Researcher: The target is citrate lyase holo-[acyl-carrier protein] synthase from Eubacteriales.

Target sequence: MNNTKISKLQEILEGREKRAHLQKKLLETYNIPLASFTLNIPGPEKNSPILKKIHHIGASILEEELRKRSIPLIYSETNESAAGPEQFFCIDWDATSIKRLTVSIEEKDDLGRLFDFDVFNENGSQISRQLLGLQGRKCLLCHEKPAICSRNKSHSLEELLKAVYNTIKDYESKK

Starting minibinder: QPIRMSPRLARRLLRFLADEDADFDDFARTLNGDDARAVRAIRRRSDGSRERMLDALEAMVYRGP

Structure prediction before any mutation:
């Protein structure tokens, strides 16, 4: 019986369900576009001190970009669960423009491959890279779409985690 | 094609898999059409094996945000 695995999976899924609930409440409360920020970290451990630090860095980058452009950040809220650190940004700006900005952060920053910004308009519809004619996110290892890599089991969880922590190590060596 | 599941559906599937006495068809009848289609696709890709379904669910959960 896989009680430890089942318990861990249950905790992660509970965290994701709470995330979805909070997101819906924020969209209803503020009725403006929302960015949902998490880390693209595979595996069961999503809350180590280094991962929380990386999450804070990504959040700070978005906040600074909004400030530089004088874009109103109306509300922001962090949440922590077994699903990892999460932060929501209710932003008074065009949802398409928000998505282009977050994609730019994901593509230009040294840690950007680990950032996962989901953007929703005020009606709760997701603004995808595909809707904007942008290339989809790529696998950390093979440059294929992550869905294709996952379905084909092209890379083990261990290989993906190694790539994640090498990315972090490289970033910290440059500071 | 990747199978997409809401966290709520994934939790329901996990509870089904954890209950070794639960019948799959009874579980699937509790789901709406899209949700039933998703869990049947996982079962099909797992050759009907409860253990392989759990492994597939684990991979989906661990690789998602």
């Amino acid at each position: 019986m896989n009680n430890t695995k089942i318990s861990k999976l249950q905790e992660i899924l509970e965290g994701r369900e709470k995330r979805a609930h909070l997101q819906k409440k924020l969209l209803e409360t503020y009725n403006i576009p929302l960015a949902s920020f998490t880390l693209n970290i595979p595996g069961p451990e999503k809350n180590s001190p280094i991962l929380k630090k990386i999450h804070h860095i990504g959040a700070s980058i978005l906040e600074e970009e909004l400030r530089k452009r004088s874009i109103p950040l109306i509300y922001s809220e962090t949440n922590e669960s077994a699903a990892g650190p999460e932060q929501f940004f209710c932003i008074d700006w065009d949802a398409t423009s928000i998505k282009r900005l977050t994609v730019s952060i994901e593509e230009k920053d040294d840690l950007g491959r680990l950032f996962d910004f989901d953007v929703f308009n005020e009606n709760g519809s997701q603004i995808s890279r595909q809707l904007l004619g942008l290339q989809g996110r790529k696998c950390l290892l093979c440059h294929e779409k992550p869905a294709i890599c996952s379905r084909n089991k092209s890379h083990s969880l261990e290989e993906l985690l190694k790539a994640v922590y090498n990315t972090i190590k490289d970033y910290e060596s440059k500071k | 094609q990747p199978i997409r599941m809401s966290p709520r559906l994934a939790r329901r599937l996990l509870r089904f898999l954890a209950d070794e006495d639960a019948d799959f068809d009874d579980f699937a009848r509790t789901l709406n059409g899209d949700d039933a289609r998703a869990v049947r696709a996982i079962r099909r890709r797992s050759d009907g094996s409860r253990e392989r379904m759990l492994d597939a669910l684990e991979a989906m959960v661990y690789r998602g945000p």

All structures and binding effects here are model predictions, and experiments might show something different.

In the first trial, how would arginine 11 to asparagine, with tyrosine 62 to leucine, change the interaction with the target?

Modeller: It likely wouldn't change it, so the starting design remains the current lead. In the binder's first helix, Asn11 keeps touching target Leu13 but lacks arginine's salt bridges to Glu14 and Glu17. In the fourth helix, Leu62 loses target Ile12, keeps Leu9, Gly43 and Pro44, and adds a hydrogen bond to Lys46 through backbone. Binder Asp55 also loses its salt bridge to target Lys5. These exposed charge pairs may contribute little, or the changes may offset each other.

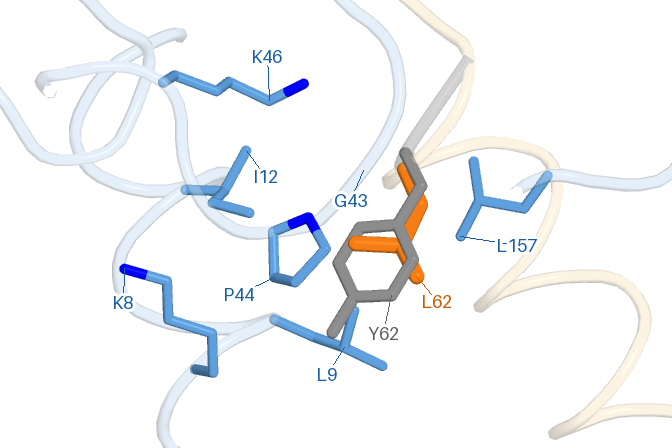
Tyrosine 62 to leucine near target Leu9, Ile12, Gly43 and Pro44, with the old side chain gray, the new one orange and target residues blue. In every panel, a dashed line is a polar contact in that particular model; some don't hold up in repeat predictions, and the text doesn't count them.

Researcher: In which direction does glutamate 58 to glutamine push binding?

Modeller: Nowhere; predicted binding stays put. In the fourth helix, Gln58 lies against target Lys5 and Leu9 as glutamate does, but without the salt bridge to Lys5. Binder Arg8 also leaves target Glu17. Neither contact seems essential.

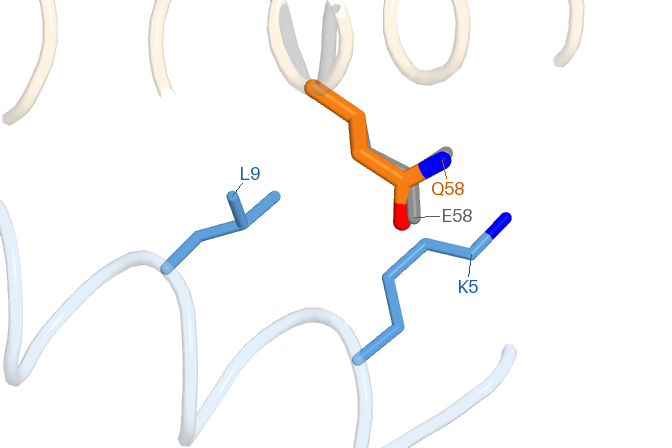
Glutamate 58 to glutamine beside target Lys5 and Leu9.

Researcher: Does arginine 8 to histidine, with leucine 14 to arginine, make this binder stickier?

Modeller: No, it is predicted to be far less sticky, with no reliable placement on the target. In the current lead's first helix, Arg8 touches target Glu17, while Leu14 nestles against Ile6, Leu9 and Gln10. Putting a charge on that largely nonpolar patch is a plausible cause, though the substitutions aren't separated.

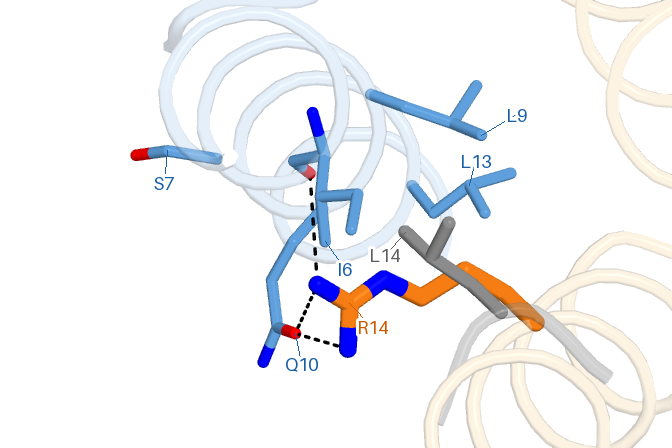
Leucine 14 to arginine near target Ile6, Leu9, Gln10 and Leu13.

Researcher: Would the alanine 10 to tyrosine variant be a stronger or a weaker candidate?

Modeller: Weaker, the predictions suggest. Both side chains reach from the first helix to target Leu13, so the ring gains no new partner, and binder Arg8 loses target Glu17. Tyrosine may be awkwardly bulky here, but the contacts don't establish that.

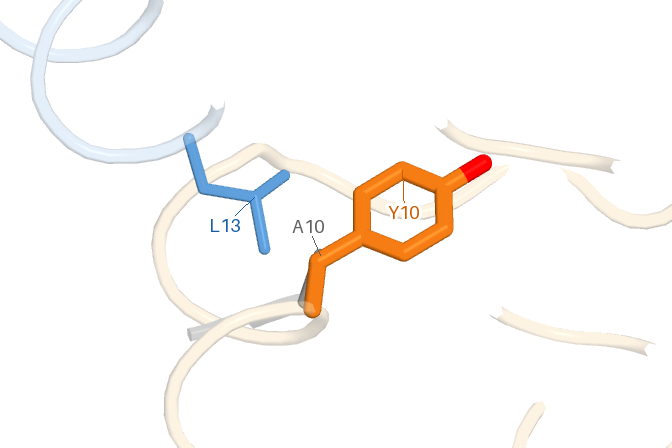
Alanine 10 to tyrosine beside target Leu13.

Researcher: What are arginine 11 to valine and arginine 15 to tyrosine likely to do to binding?

Modeller: Likely diminish it. Val11 retains target Leu13 but gives up the salt bridges to Glu14 and Glu17, and binder Arg8 loses Glu17 too. One helical turn along, Tyr15 hydrogen-bonds to target Gln10, which arginine only grazes. The variant with Asn11 tolerates losing the same bridges, so valine's poor fit in helices, or the added tyrosine, may matter.

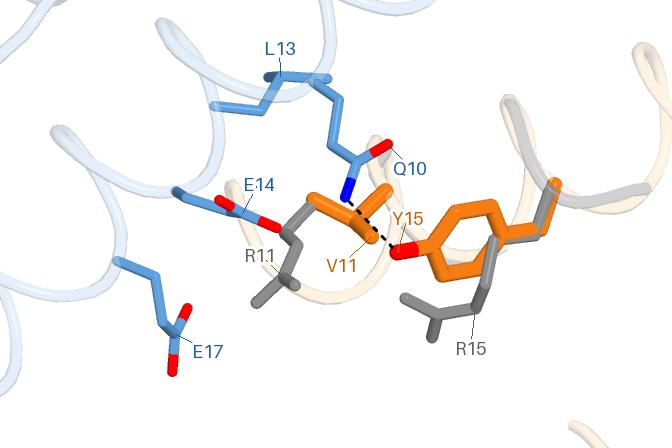
Arginine 11 to valine and arginine 15 to tyrosine near target Gln10, Leu13, Glu14 and Glu17.

Researcher: How would glutamate 20 to lysine, with glutamate 58 to glutamine, change the interaction?

Modeller: It likely wouldn't change it. Binder Glu20 sits in a loop and only brushes target Met1, and lysine there finds no lasting partner. Gln58 behaves as it does alone, keeping target Lys5 and Leu9 without the salt bridge. Reversing the loop's charge therefore seems harmless.

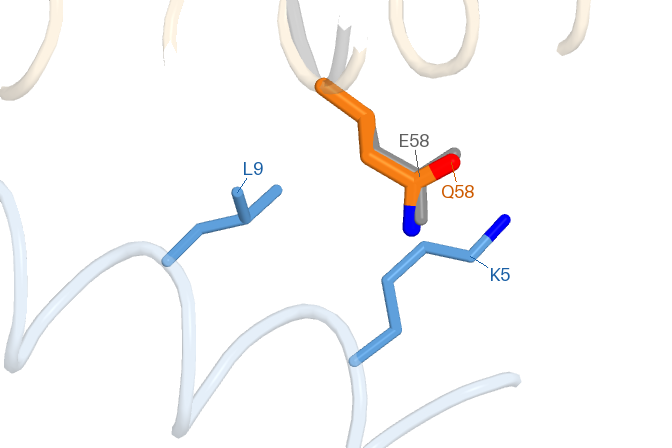
Glutamate 58 to glutamine next to target Lys5 and Leu9.

Researcher: Which way does glutamate 58 to arginine push binding?

Modeller: Sharply downward in the prediction, and the binder has no dependable docked position. Glutamate pairs with target Lys5, whereas arginine would bring a longer, positive side chain toward it. Since neutral glutamine is tolerated, repulsion or crowding is a likelier cause than the missing salt bridge.

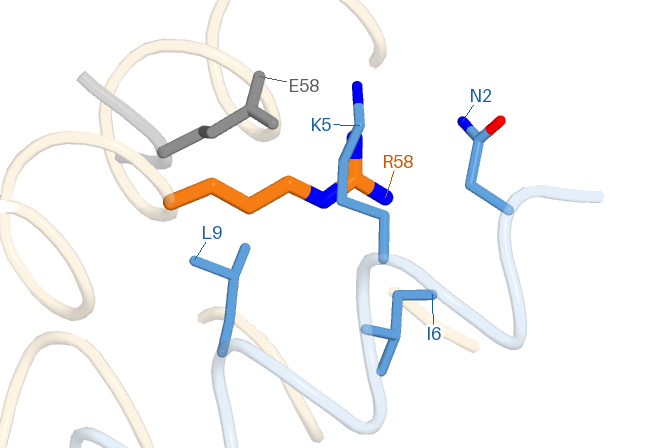
Glutamate 58 to arginine, laid onto the earlier design's pose, near target Asn2, Lys5, Ile6 and Leu9.

Researcher: Does glutamate 20 to isoleucine make the binder stickier?

Modeller: No, much less sticky by prediction, with no trustworthy bound arrangement. Glutamate's faint contact with target Met1 doesn't explain this. Lysine is accepted here, so perhaps a branched, hydrophobic residue disturbs the binder's own loop.

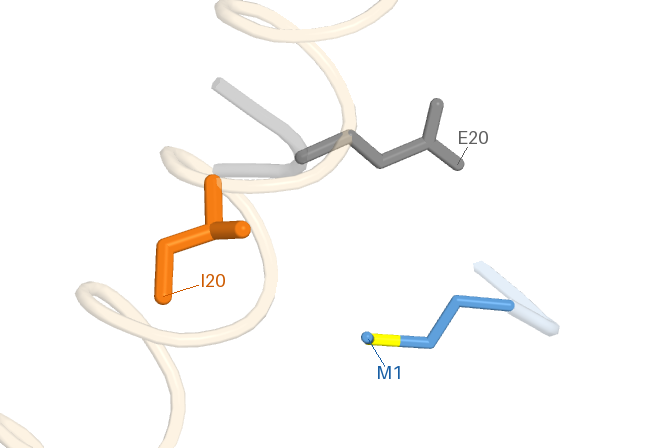
Glutamate 20 to isoleucine near target Met1.

Researcher: Would leucine 14 to tryptophan, with arginine 63 to alanine, give a stronger or a weaker candidate?

Modeller: Far weaker, as modelled. Trp14 keeps target Ile6, Leu9 and Gln10 and adds Leu13, but binder Ala18 loses Ile6, hinting that the ring props the helices apart. At the end of the fourth helix, Ala63 lacks arginine's hydrogen bond to the backbone of target His155. Binder Gly64 gains a hydrogen bond to target Lys46. Either substitution could be responsible for the drop.

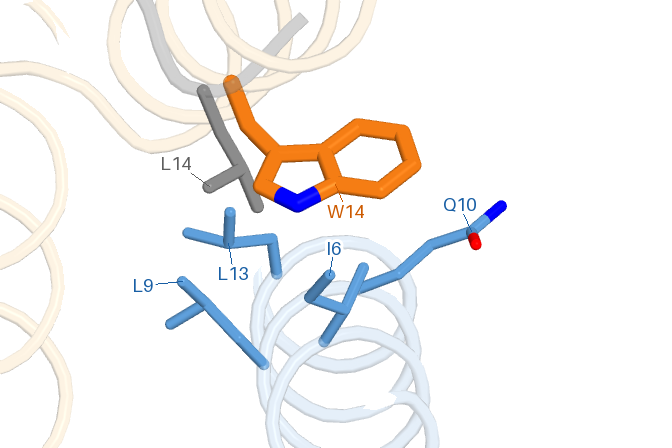
Leucine 14 to tryptophan among target Ile6, Leu9, Gln10 and Leu13.

Researcher: What are leucine 14 to glutamine and leucine 54 to phenylalanine likely to do?

Modeller: Likely diminish binding greatly; the complex can't be modelled with confidence. Glutamine would put a polar amide against target Ile6 and Leu9. Phenylalanine would add bulk in the fourth helix, where Leu54 meets target Lys5. Every variant replacing Leu14 fares badly, although each carries another substitution.

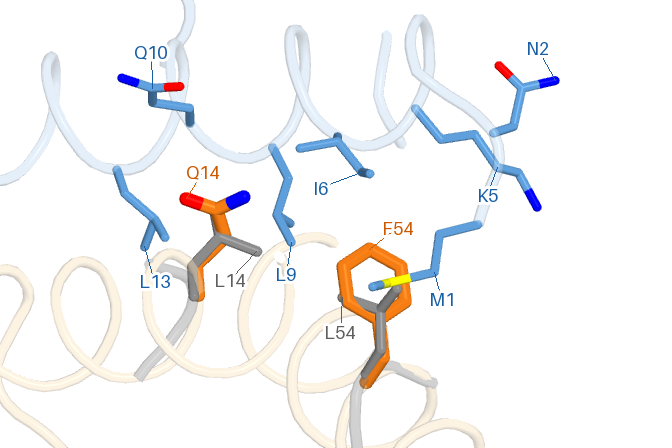
Leucine 14 to glutamine and leucine 54 to phenylalanine near target Lys5, Ile6, Leu9 and Gln10.

Researcher: How would glutamate 58 to tyrosine, with tyrosine 62 to phenylalanine, change the interaction?

Modeller: It is predicted to weaken it severely, leaving the binding position uncertain. Tyr58 would need room for a ring beside target Lys5 and Leu9. Phe62 removes only a hydroxyl from the residue that meets target Leu9, Ile12, Gly43 and Pro44. I suspect crowding at 58, but can't exclude an effect at 62.

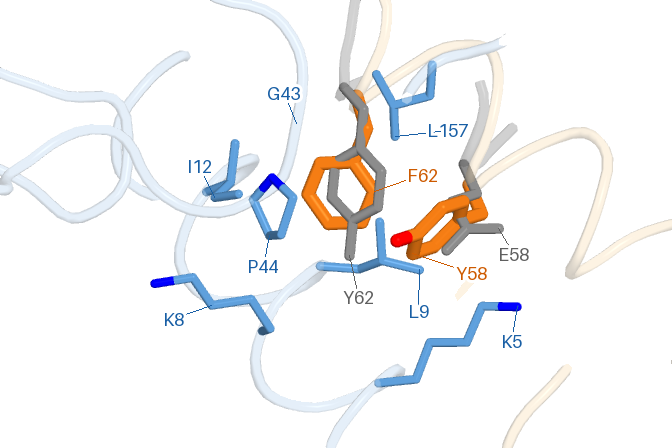
Glutamate 58 to tyrosine and tyrosine 62 to phenylalanine near target Lys5, Leu9, Ile12 and Pro44.

Researcher: In which direction does glutamate 58 to threonine push binding?

Modeller: Upward, by prediction, and this variant becomes the current lead. Thr58 keeps target Leu9 while letting go of Lys5, salt bridge included. Glutamine also removes the charge but brings no gain, so threonine's compact shape and methyl group may suit the nonpolar Leu9 better.

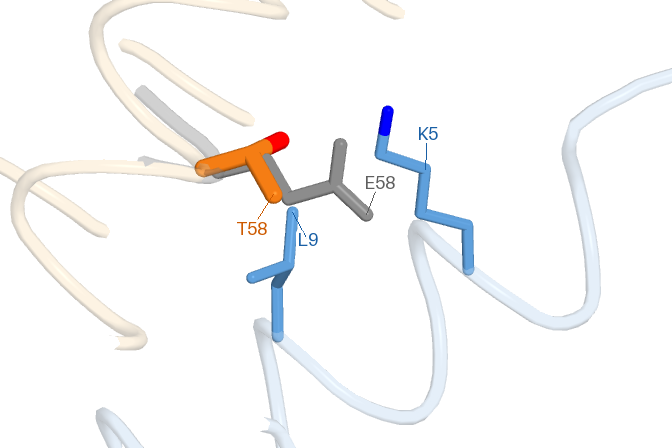
Glutamate 58 to threonine beside target Lys5 and Leu9.

Researcher: Does glycine 64 to methionine make the current lead stickier?

Modeller: No, it is expected to be less sticky. This residue in the binder's tail keeps its backbone hydrogen bond to target Arg16. Binder Arg8 even gains a hydrogen bond to target Glu17, and binder Pro65 reaches target Asp116. The contacts don't account for the decline; the tail may need glycine's backbone freedom.

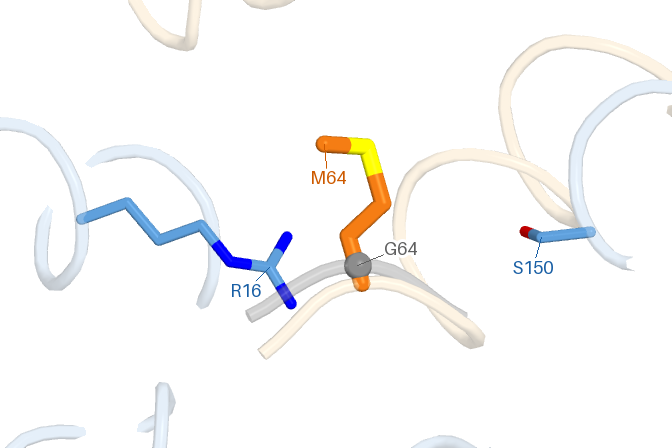
Glycine 64 to methionine near target Arg16 and Ser150.

Researcher: Would the glutamine 1 to aspartate variant be a stronger or a weaker candidate?

Modeller: Neither; it seems equivalent in the predictions. Both residues merely skim target Arg151 from the binder's N-terminus. Aspartate could pair with that arginine in principle, but no salt bridge forms.

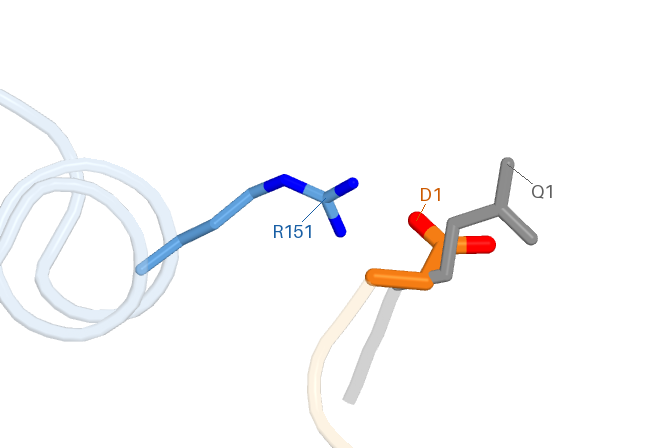
Glutamine 1 to aspartate near target Arg151.

Researcher: What are alanine 10 to leucine and arginine 63 to glutamine likely to do to binding?

Modeller: Likely nothing. Leu10 meets target Leu13 as alanine does. Gln63 loses arginine's hydrogen bond to target His155 and only grazes Leu160 and Pro42, while binder Tyr62 picks up target Leu157. The His155 bond looks dispensable, unless the other changes compensate.

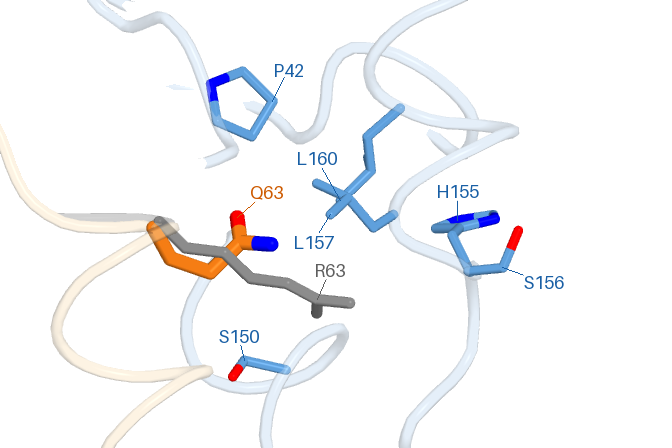
Arginine 63 to glutamine near target Pro42, His155, Leu157 and Leu160.

Researcher: How would methionine 60 to tyrosine, with proline 65 to histidine, change the interaction?

Modeller: It would weaken it greatly, according to the prediction. In the fourth helix, Tyr60 stays as marginal to target Arg16 as methionine. At the binder's tip, His65 keeps the backbone hydrogen bond to target Arg19, loses the one to Arg16, and hydrogen-bonds to Asn40 and Asp116. The contacts don't explain so large a drop, and either ring could be at fault.

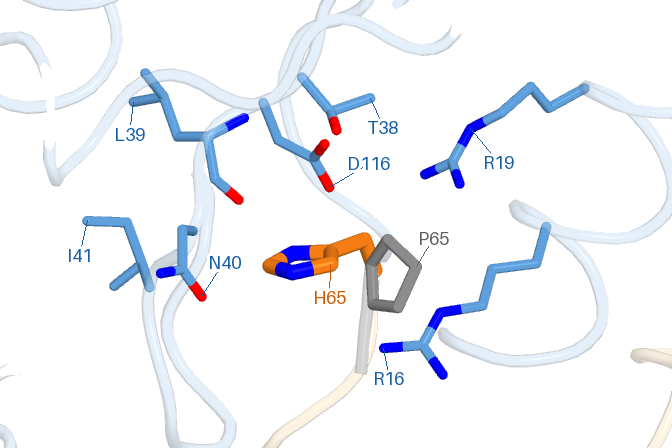
Proline 65 to histidine near target Arg16, Arg19, Asn40 and Asp116.

Researcher: Which way do tyrosine 62 to valine and arginine 63 to lysine push binding?

Modeller: Steeply downward, as computed. Val62 holds on to the target's Gly43, Pro44 and Lys46 loop but no longer reaches Leu9 or Ile12. Lys63 loses target His155 and Leu160, making only glancing contacts. The tolerated variants with Leu62 or Gln63 suggest that losing Leu9 matters more, since leucine still reaches it and glutamine also forfeits the His155 bond.

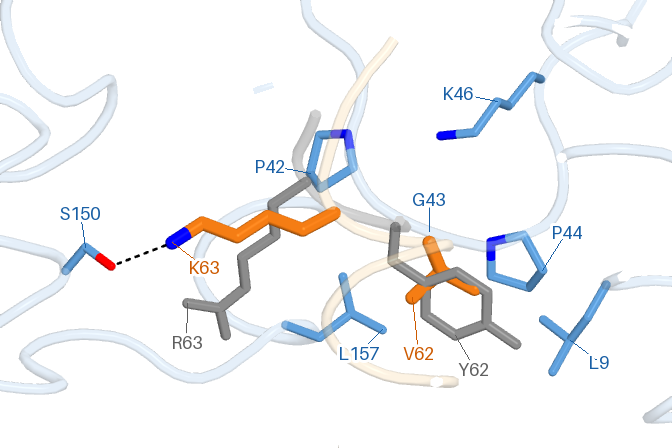
Tyrosine 62 to valine and arginine 63 to lysine near target Leu9, Pro42, Gly43 and Pro44.

Researcher: Does valine 61 to glutamate, with tyrosine 62 to phenylalanine, make the binder stickier?

Modeller: No, it is predicted to be far less sticky, and no convincing complex emerges. Binder Val61 sits against target Leu9, Ile12 and Leu13, where burying a carboxylate should be costly. However, Phe62 appears in both this variant and the poor one with Tyr58, so it may contribute.

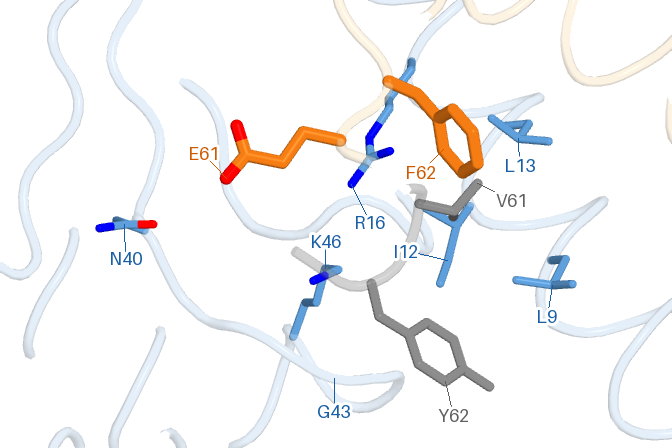
Valine 61 to glutamate and tyrosine 62 to phenylalanine, laid onto the earlier design's pose, near target Leu9, Ile12, Leu13 and Gly43.

Researcher: Would alanine 10 to glycine, with proline 65 to asparagine, give a stronger or a weaker candidate?

Modeller: Stronger, the predictions suggest, and both substitutions join the current lead. Gly10 keeps only slight contact with target Leu13. Asn65 retains the backbone hydrogen bond to target Arg19 and trades the Arg16 bond for bonds to Thr38 and Asp116. Binder Leu54 regains target Lys5, while binder Tyr62 loses a hydrogen bond to target Lys46. A small amide plausibly suits the polar site at the tip, but neither substitution is tested alone.

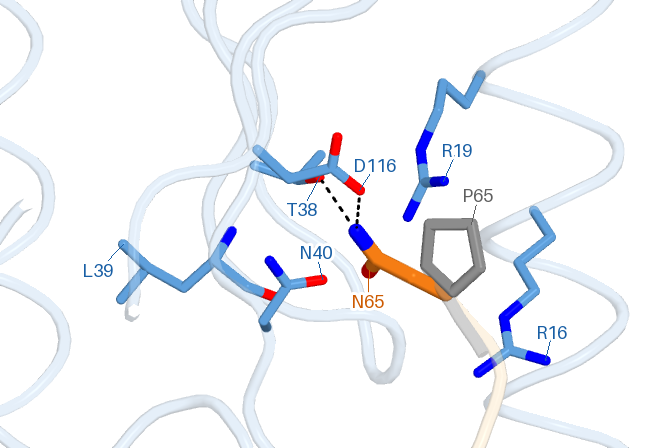
Proline 65 to asparagine near target Arg16, Arg19, Thr38 and Asp116.

Researcher: Which design is best overall, and what does this target want?

Modeller: The best carries alanine 10 to glycine, glutamate 58 to threonine and proline 65 to asparagine. It is predicted to bind far better than the start, with a confidently modelled interface.

Final sequence: QPIRMSPRLGRRLLRFLADEDADFDDFARTLNGDDARAVRAIRRRSDGSRERMLDALTAMVYRGN

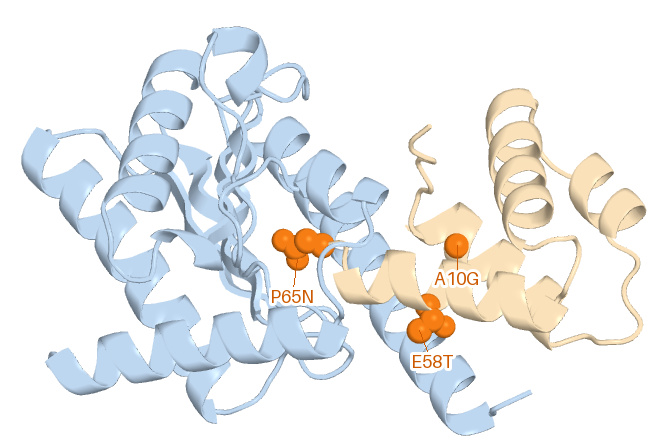
The whole final complex, with the target pale blue, the binder pale orange and side chains that differ from the start as orange spheres.

Modeller: The predictions favor nonpolar coverage of the target's Ile6, Leu9, Ile12 and Leu13, supplied chiefly by binder Leu14, Val61 and Tyr62. Position 62 seems to need enough length to reach Leu9 while its backbone bonds to target Gly43. Position 58 does best with compact, neutral threonine. The favored tail keeps Gly64 by target Arg16 and offers Asn65 to Thr38, Asp116 and Arg19. Binder Arg11 and Asp55 add salt bridges that appear less critical.

The predictions disfavor arginine at 58, tyrosine at 10, isoleucine at 20 and methionine at 64. Paired substitutions also warn, less conclusively, against charge at 14 or 61 and large rings at 14 or 58. Extra contacts alone do not ensure better predicted binding.